# Mutating a minibinder against a gamma carbonic anhydrase family protein

Our target was a gamma carbonic anhydrase family protein from Flavobacteriales.

Target sequence: MALIKSLKDRSPKISKNVYLSDTSVIIGDVFIGEKSSIWFNSILRGDVNSIYIGKKVNIQDGAVIHGTYKKYHTIIKDRVSVGHNAIIHGSIIESDVLIGMGSIILDNCLINPNSIIAAGSVLRENTIVKEHEIYAGNPAVKVKEVSIHQVKELINKTTNNYIKYSSWFMKT

Starting minibinder sequence: MSDEEAFLELFEFLVILFGITNEEEIEKLKPYFKDEFDEYVENNPDATYDDAFLFLYDSFYDYLV

In silico complex, binder last:
Amino acid sequence: MALIKSLKDRSPKISKNVYLSDTSVIIGDVFIGEKSSIWFNSILRGDVNSIYIGKKVNIQDGAVIHGTYKKYHTIIKDRVSVGHNAIIHGSIIESDVLIGMGSIILDNCLINPNSIIAAGSVLRENTIVKEHEIYAGNPAVKVKEVSIHQVKELINKTTNNYIKYSSWFMKT
Amino acid sequence: MSDEEAFLELFEFLVILFGITNEEEIEKLKPYFKDEFDEYVENNPDATYDDAFLFLYDSFYDYLV
Repeated sequence: MALIKSLKDRSPKISKNVYLSDTSVIIGDVFIGEKSSIWFNSILRGDVNSIYIGKKVNIQDGAVIHGTYKKYHTIIKDRVSVGHNAIIHGSIIESDVLIGMGSIILDNCLINPNSIIAAGSVLRENTIVKEHEIYAGNPAVKVKEVSIHQVKELINKTTNNYIKYSSWFMKT
Repeated sequence: MSDEEAFLELFEFLVILFGITNEEEIEKLKPYFKDEFDEYVENNPDATYDDAFLFLYDSFYDYLV
């Protein structure tokens, strides 16, 4: 059973058809939208600032979501895939984004729709990723633009796969 | 665009996406994924560039992850 912990009057609000793995940790001011999945050893720690997770989001194994006290909350909108062991700290990720495994998103970034952060990348504070851009490296820089069709296909495939995978653990 | 040119373009892009920076590793991976790509194209003559991209992405994922 997932560790779900309230802090004073800040309690996680989790939609009914969300998959929560047995080793996930969800603390404080966290909202999770429908058909999202929170995978093994992931941590959503909404203690110092709020965390919003939209619909059909997957927070993959070992990912860590946090924010910055009195400065930056974290917003992850619909159909975002957050890869294994990614770290998202105090930033806004718009809908239809793929966050590569092992990447680090530092404070006050804005990642616009239909963009990709390559695996292992480090996005420095205050980075704005425009639509259809791919950022890669440490520090992450724009390395390519992609067709909106390619990005939508990849993002939708990943998102739908994780809805399917989560159904293997959910009854009814 | 020839199948060879398409493969090289997609392979270089996916190497970036998967964070692979070591040149020796890249050169070892190239023939492996070329074989996967060639088989896919042979078996899927109507595949578009985007179809091939998604196939090769999955092939990278299955091999590397």

Every structure and every effect on binding that I describe was computed rather than measured.

## F to D at position 53, L to I at 54, Y to M at 57

Let's begin on the binder's third helix, where three mutations came together. F53 rested against the target's Q150 and L154, L54 against its E153 and L154, and Y57 against L154.

Predicted affinity was lower, so the starting sequence remained our working design. No reliable pose emerged. Putting a charged aspartate beside the target's leucine may have been costly, but I can't separate the three mutations.

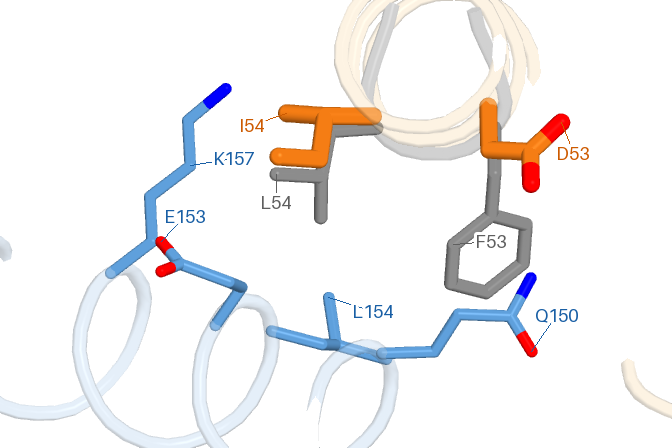
Binder mutations F to D at position 53 and L to I at 54, overlaid on the earlier pose, with old side chains gray, new ones orange and target Q150, E153, L154 and K157 blue. Only one of the repeated predictions is pictured each time, with dashes for its possible hydrogen bonds; the text follows the consensus of the predictions, so the two can differ.

## L to A at position 54

Now take binder L54 alone, which touched target E153 and L154, and cut it back to alanine.

This design had lower predicted affinity and was set aside. Its placement was uncertain, though a lone methyl group plausibly fell short of the target helix.

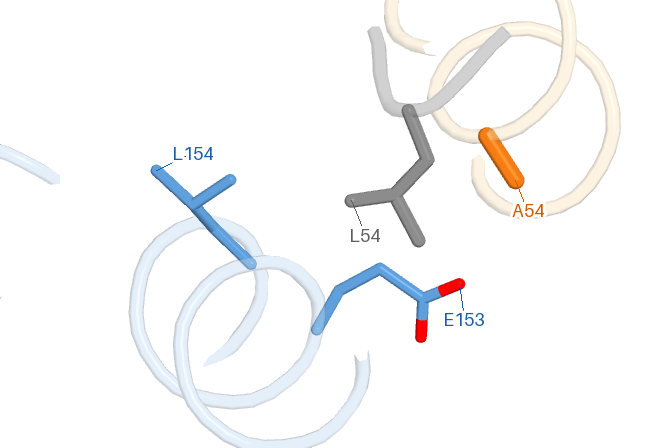
L to A at binder position 54, with target E153 and L154.

## F to W at position 18, F to L at 53, Y to N at 57

On the binder's first helix, F18 only grazed target M101 and A119. On the third, F53 and Y57 shared target L154, and F53 also met Q150.

Predicted affinity was higher, and this became the working design. W18 settled against target M101, while L53 and N57 kept their predecessors' partners. Binder F13 traded target K144 for I116 and L154, and binder D50 came near the similarly charged target E153. Better hydrophobic packing may have outweighed that repulsion, though the credit belonged to the set.

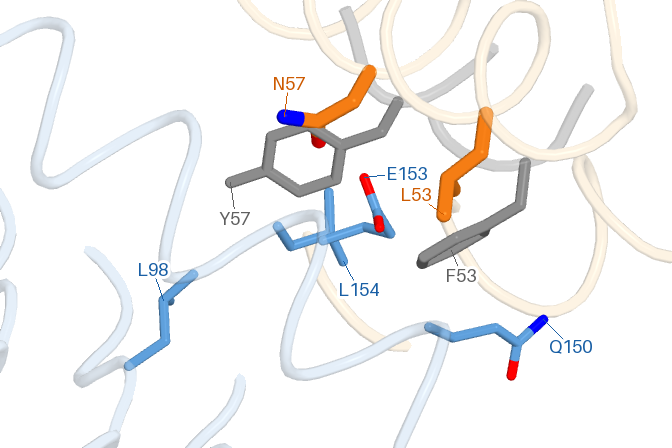
F to L at binder position 53 and Y to N at 57, with target L98, Q150, E153 and L154.

## L to V at position 17, W to F at 18, F to L at 60

Binder L17, on the first helix, touched target I116 and made a backbone-to-backbone hydrogen bond with A119. Its neighbour W18 lay on target M101, while third-helix F60 had no consistent partner.

Predicted affinity hardly moved, and the working design stood. V17 kept both interactions, and F18 now rested on M101, so these conservative swaps apparently preserved the packing.

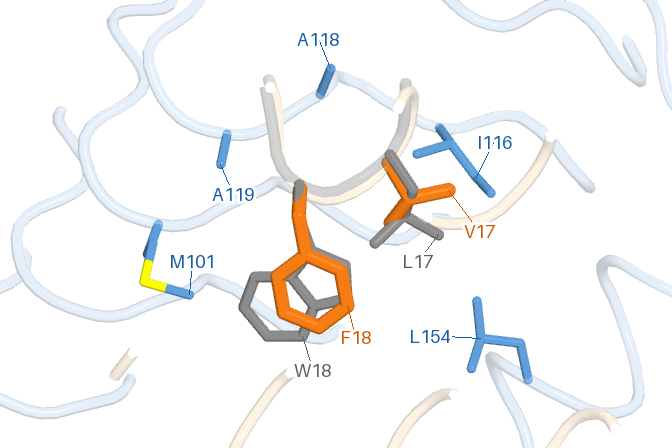
L to V at binder position 17 and W to F at 18, with target M101, I116 and A119.

## L to E at position 17, W to Q at 18, V to L at 65

Here the mutations replaced binder L17, which met target I116 and A119, along with W18 and the terminal V65, which both touched target M101.

The result was far lower predicted affinity, with no dependable pose, and nothing was kept. I suspect the charged glutamate and polar glutamine suited this greasy patch poorly, since burying such groups strips away their water.

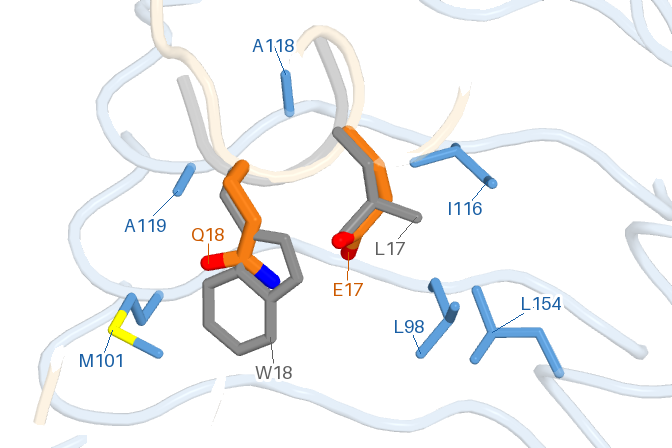
L to E at binder position 17 and W to Q at 18, with target M101, I116 and A119.

## F to M at position 13

What about methionine in place of binder F13? From the first helix, that ring reached target I116, I134, V146 and L154.

Predicted affinity was about the same, and F13 stayed. M13 held on to V146 and picked up target K144, but lost the ring's other partners. The contacts don't explain why that cost so little.

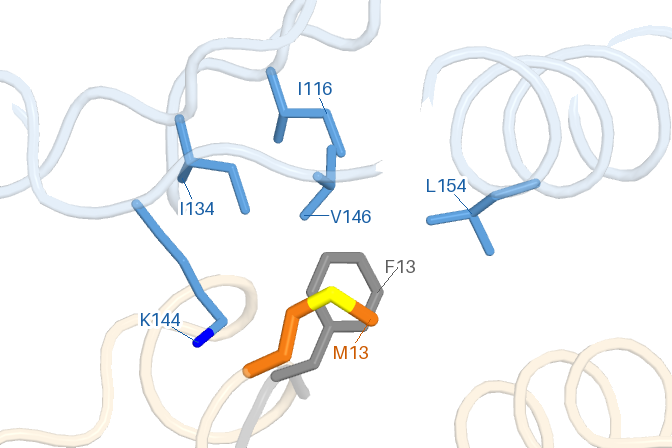
F to M at binder position 13, with target I116, I134, K144, V146 and L154.

## L to V at position 17, L to F at 53, N to F at 57

Before these mutations, binder L17 met target I116 and A119, L53 lay against target Q150 and L154, and N57 also touched L154.

Predicted affinity came out lower, leaving the working design unchanged. All three positions retained their partners, and F57 added target K157. However, binder L54 lost target L154, and binder V65 lost M101. Perhaps the two rings shifted how the third helix sat.

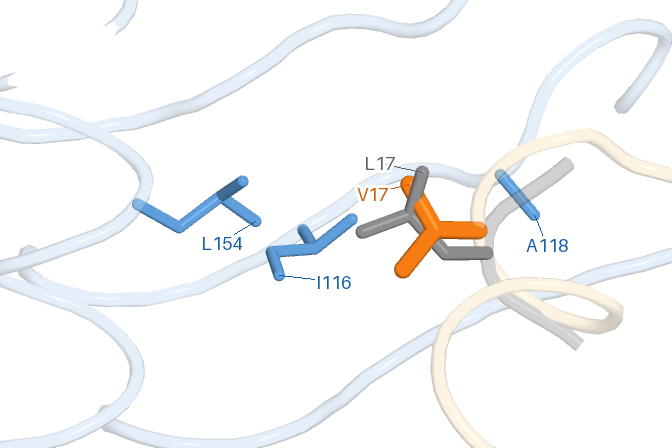
L to V at binder position 17, with target I116, A118 and L154.

## E to D at position 9, L to T at 17, L to H at 54

Binder E9, on the first helix, had no lasting contact. L17 met target I116 and A119, and L54 by now leaned on target L154 and K157.

Together these gave higher predicted affinity, and all three entered the working design. D9 hydrogen-bonded to target Q150, T17 preserved leucine's interactions, and H54 hydrogen-bonded to target E153 while lying against it and K157. Binder F13 also gained target Q150 and V151. The new hydrogen bonds along the target helix offered a plausible reason, although no mutation was isolated.

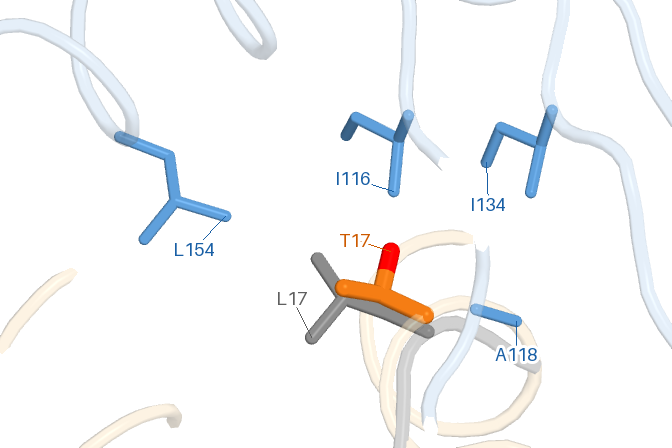
L to T at binder position 17, with target I116, A118, I134 and L154.

## I to V at position 16, Y to Q at 49, H to R at 54

On the binder's first helix, I16 touched target I134 and K144. On the third, Y49 lay against target H149 and hydrogen-bonded to Q150, while H54 engaged target E153 and K157.

Predicted affinity was much lower, and the design was dropped. R54 formed a salt bridge with E153, but V16 lost K144, as did binder E12, and Q49 had no stable partner. Those losses probably outweighed the new charge pair.

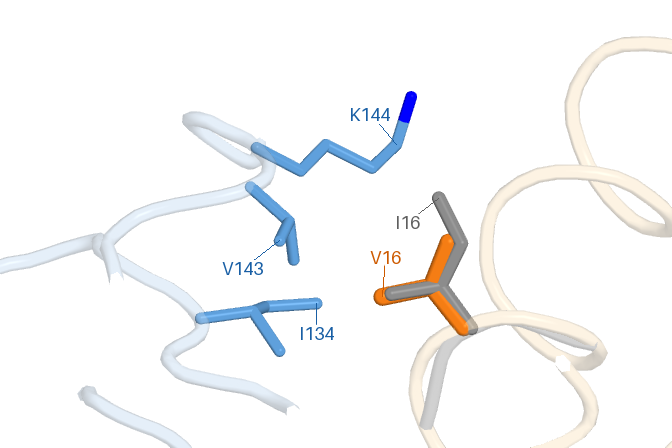
I to V at binder position 16, with target I134, V143 and K144.

## G to A at position 19

This mutation added one methyl group in the loop after the binder's first helix, where G19 just brushed target A118 and A119.

That was enough to send predicted affinity far lower, so glycine stayed. Without a trustworthy pose, I can only infer that there was no room for a side chain, or that the loop needed backbone angles that glycine adopts most easily.

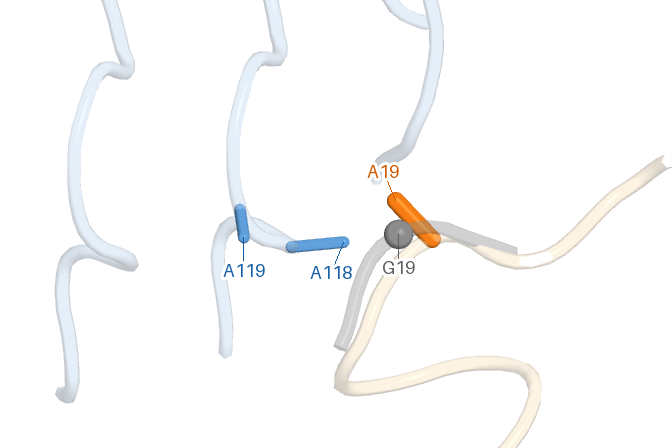
G to A at binder position 19, with target A118 and A119.

## T to M at position 17

Next, methionine replaced binder T17, which sat against target I116 and shared a backbone hydrogen bond with A119.

Predicted affinity was far lower, and threonine was retained. M17 kept both interactions and even reached target L154, but binder E12, F13 and Y49 lost target K144, V151 and H149, respectively. The longer side chain may have nudged the rest of the interface out of place.

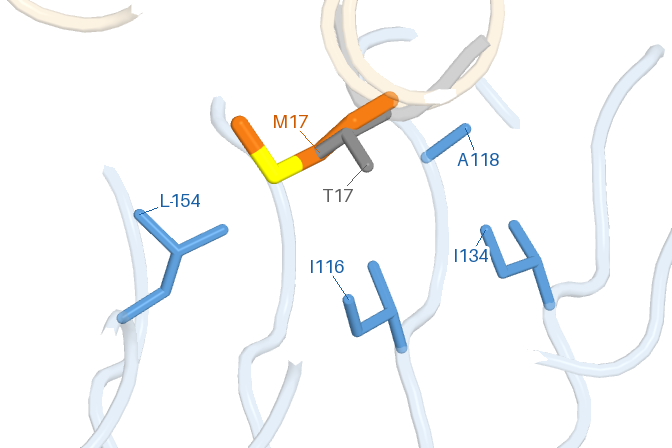
T to M at binder position 17, with target I116, A118, I134 and L154.

## G to V at position 19, T to R at 21, H to Y at 54

In the binder's loop, G19 skimmed target A118 and A119, and T21 skimmed A136. Binder H54 hydrogen-bonded to target E153 and touched K157.

With much lower predicted affinity, this design went no further. It couldn't be placed reliably. Given the alanine result, losing glycine was a likely cause, though the other mutations may have contributed.

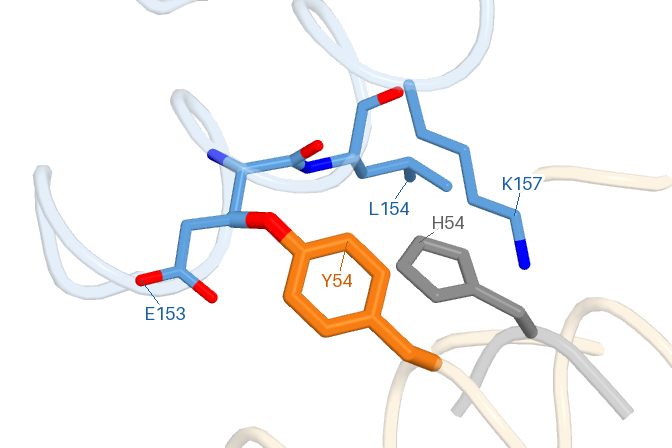
H to Y at binder position 54, with target E153, L154 and K157.

## D to E at position 9, T to V at 17, H to L at 54

Recall that binder D9 and H54 hydrogen-bonded to target Q150 and E153, respectively, while T17 met target I116 and A119.

These mutations left predicted affinity lower and were discarded. V17 maintained its contacts, but E9 found no regular partner, and L54 rested on target L154 and K157 without the hydrogen bond. That supported, without proving, a role for those polar contacts.

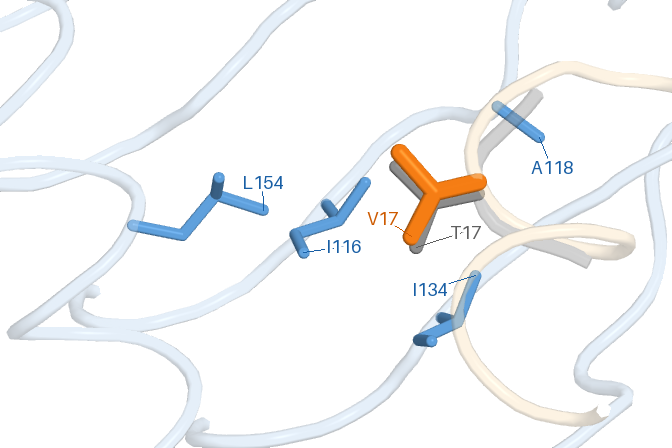
T to V at binder position 17, with target I116, A118, I134 and L154.

## I to M at position 16

Here methionine took the place of binder I16, which lay against target I134 and K144.

Predicted affinity was higher, making this the working design. M16 kept both partners and added target V143. Binder D9 gained a hydrogen bond involving backbone with target Q150, although binder E12 lost its salt bridge to K144. A longer, unbranched chain probably fitted this stretch of target strands better.

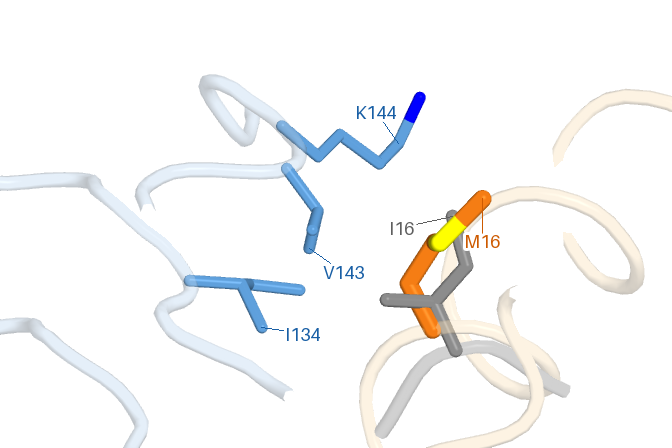
I to M at binder position 16, with target I134, V143 and K144.

## F to M at position 13, G to A at 19, F to Y at 33

By this point binder F13 touched target I116, I134, V146, Q150, V151 and L154. Binder G19 grazed target A118, A119 and A136, and F33, on the binder's second helix, made no persistent contact.

Predicted affinity fell far lower, and none of these mutations was adopted. There was no clear pose to inspect, but alanine at 19 had done similar damage alone and was my main suspect.

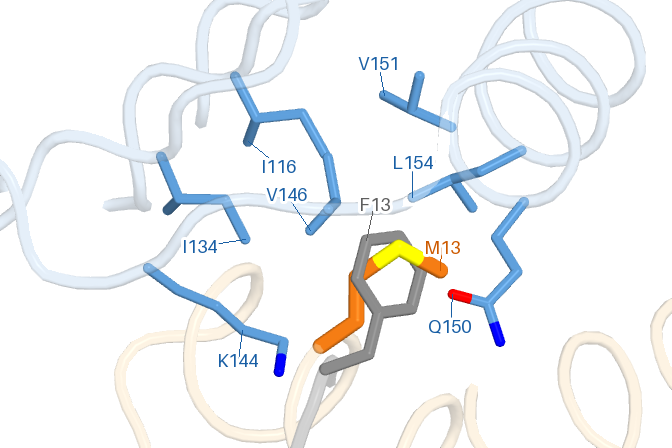
F to M at binder position 13, with target I116, I134, V146, Q150, V151 and L154.

## M to I at position 16, G to A at 19, S to A at 59

Binder M16 spanned target I134, V143 and K144, G19 lightly touched the target's three alanines, and third-helix S59 had no stable partner.

The working design stayed, because predicted affinity was much lower. The pose was unresolved, but two mutations had a history: isoleucine undid an earlier gain, and alanine at 19 had been costly alone. Both probably mattered.

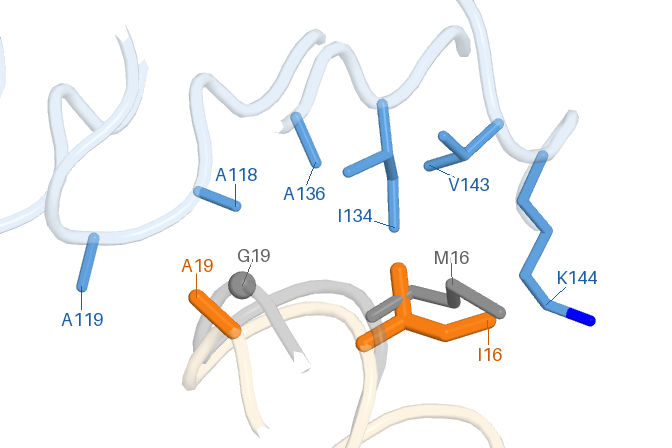
M to I at binder position 16 and G to A at 19, with target A118, A119, I134, A136, V143 and K144.

## F to M at position 13, M to I at 16, K to R at 30

Binder F13 sat among the target's hydrophobic residues and shared target I134 with M16, which also reached V143 and K144. K30, on the binder's second helix, had no regular contact.

This combination had far lower predicted affinity and wasn't kept. M13 touched target K144, Q150 and L154, and I16 touched V143 and K144, so neither covered I134. Methionine at 13 had been tolerated earlier, which suggested that its effect depended on the surrounding sequence.

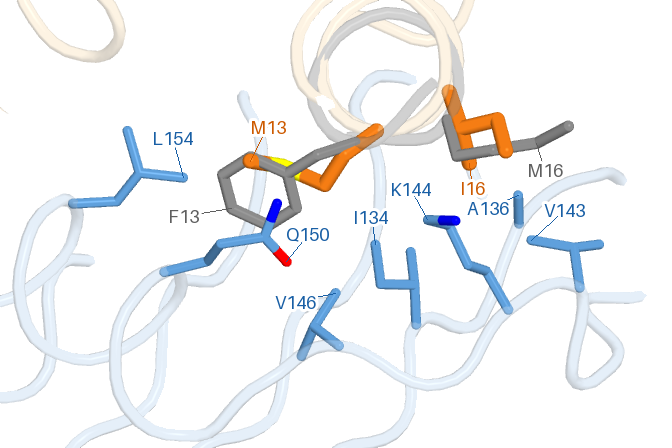
F to M at binder position 13 and M to I at 16, with target I134, V143, K144, Q150 and L154.

## F to Y at position 13, L to H at 53, H to Y at 54

Binder F13 nestled against target residues including I116, I134 and L154. Binder L53 and H54 both met target E153, with H54 hydrogen-bonding to it and touching K157.

Predicted affinity was much lower, and the working design held. No convincing pose appeared. A hydroxyl at 13 might have suited its nonpolar surroundings poorly, or histidine's hydrogen bond might have been missed at 54.

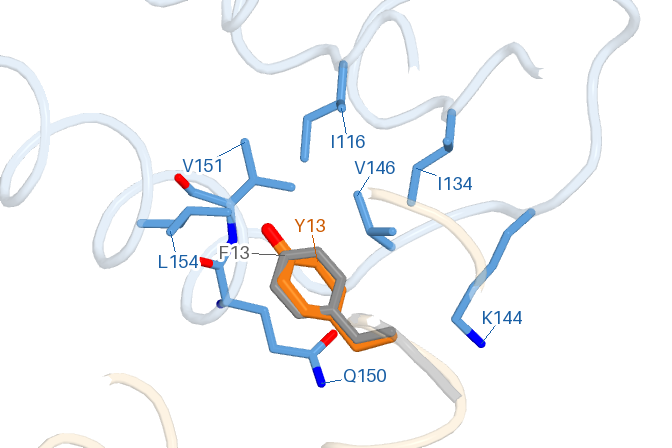
F to Y at binder position 13, overlaid on the earlier pose, with target I116, I134, V146, V151 and L154.

## What the predictions favored

The best design overall came from I to M at position 16, and its predicted affinity was far higher than the start's, with a confidently modelled interface. It carried the new residues D9, M16, T17, W18, L53, H54 and N57.

Final sequence: MSDEEAFLDLFEFLVMTWGITNEEEIEKLKPYFKDEFDEYVENNPDATYDDALHFLNDSFYDYLV

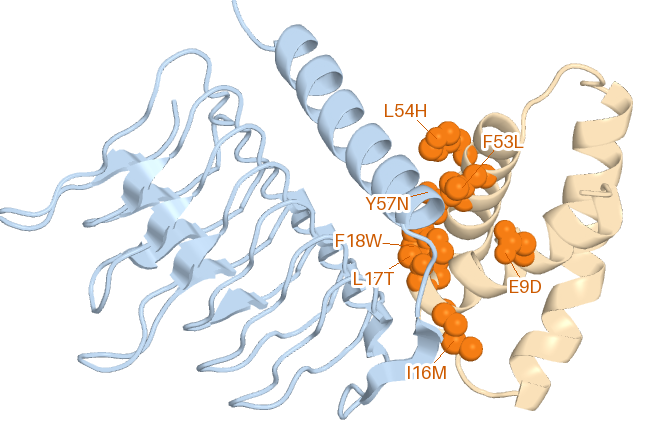
The whole final complex, with the target pale blue, the binder pale orange and side chains that differ from the start as orange spheres.

So what did this target want? The predictions favored a hydrophobic centre on the binder's first helix: phenylalanine at 13 among target I116, I134, V146, V151 and L154, and flexible methionine at 16 across I134, V143 and K144. Binder position 17 suited a compact, uncharged residue such as threonine, touching target I116 with its backbone bonded to A119. Binder W18, Y61 and V65 covered target M101, and the binder's loop needed glycine at 19.

Along the target helix, the predictions favored hydrogen-bonding partners: binder D9 and Y49 for target Q150, binder D50 for H149, and binder H54 for E153. None of these bonds was tested alone.

As for what to avoid, the clearest predicted penalties came from a side chain at binder position 19 and methionine at 17. Combined mutations also argued, less directly, against negative charge at 17 or 53, removing the ring at 49, and leaving target I134 uncovered.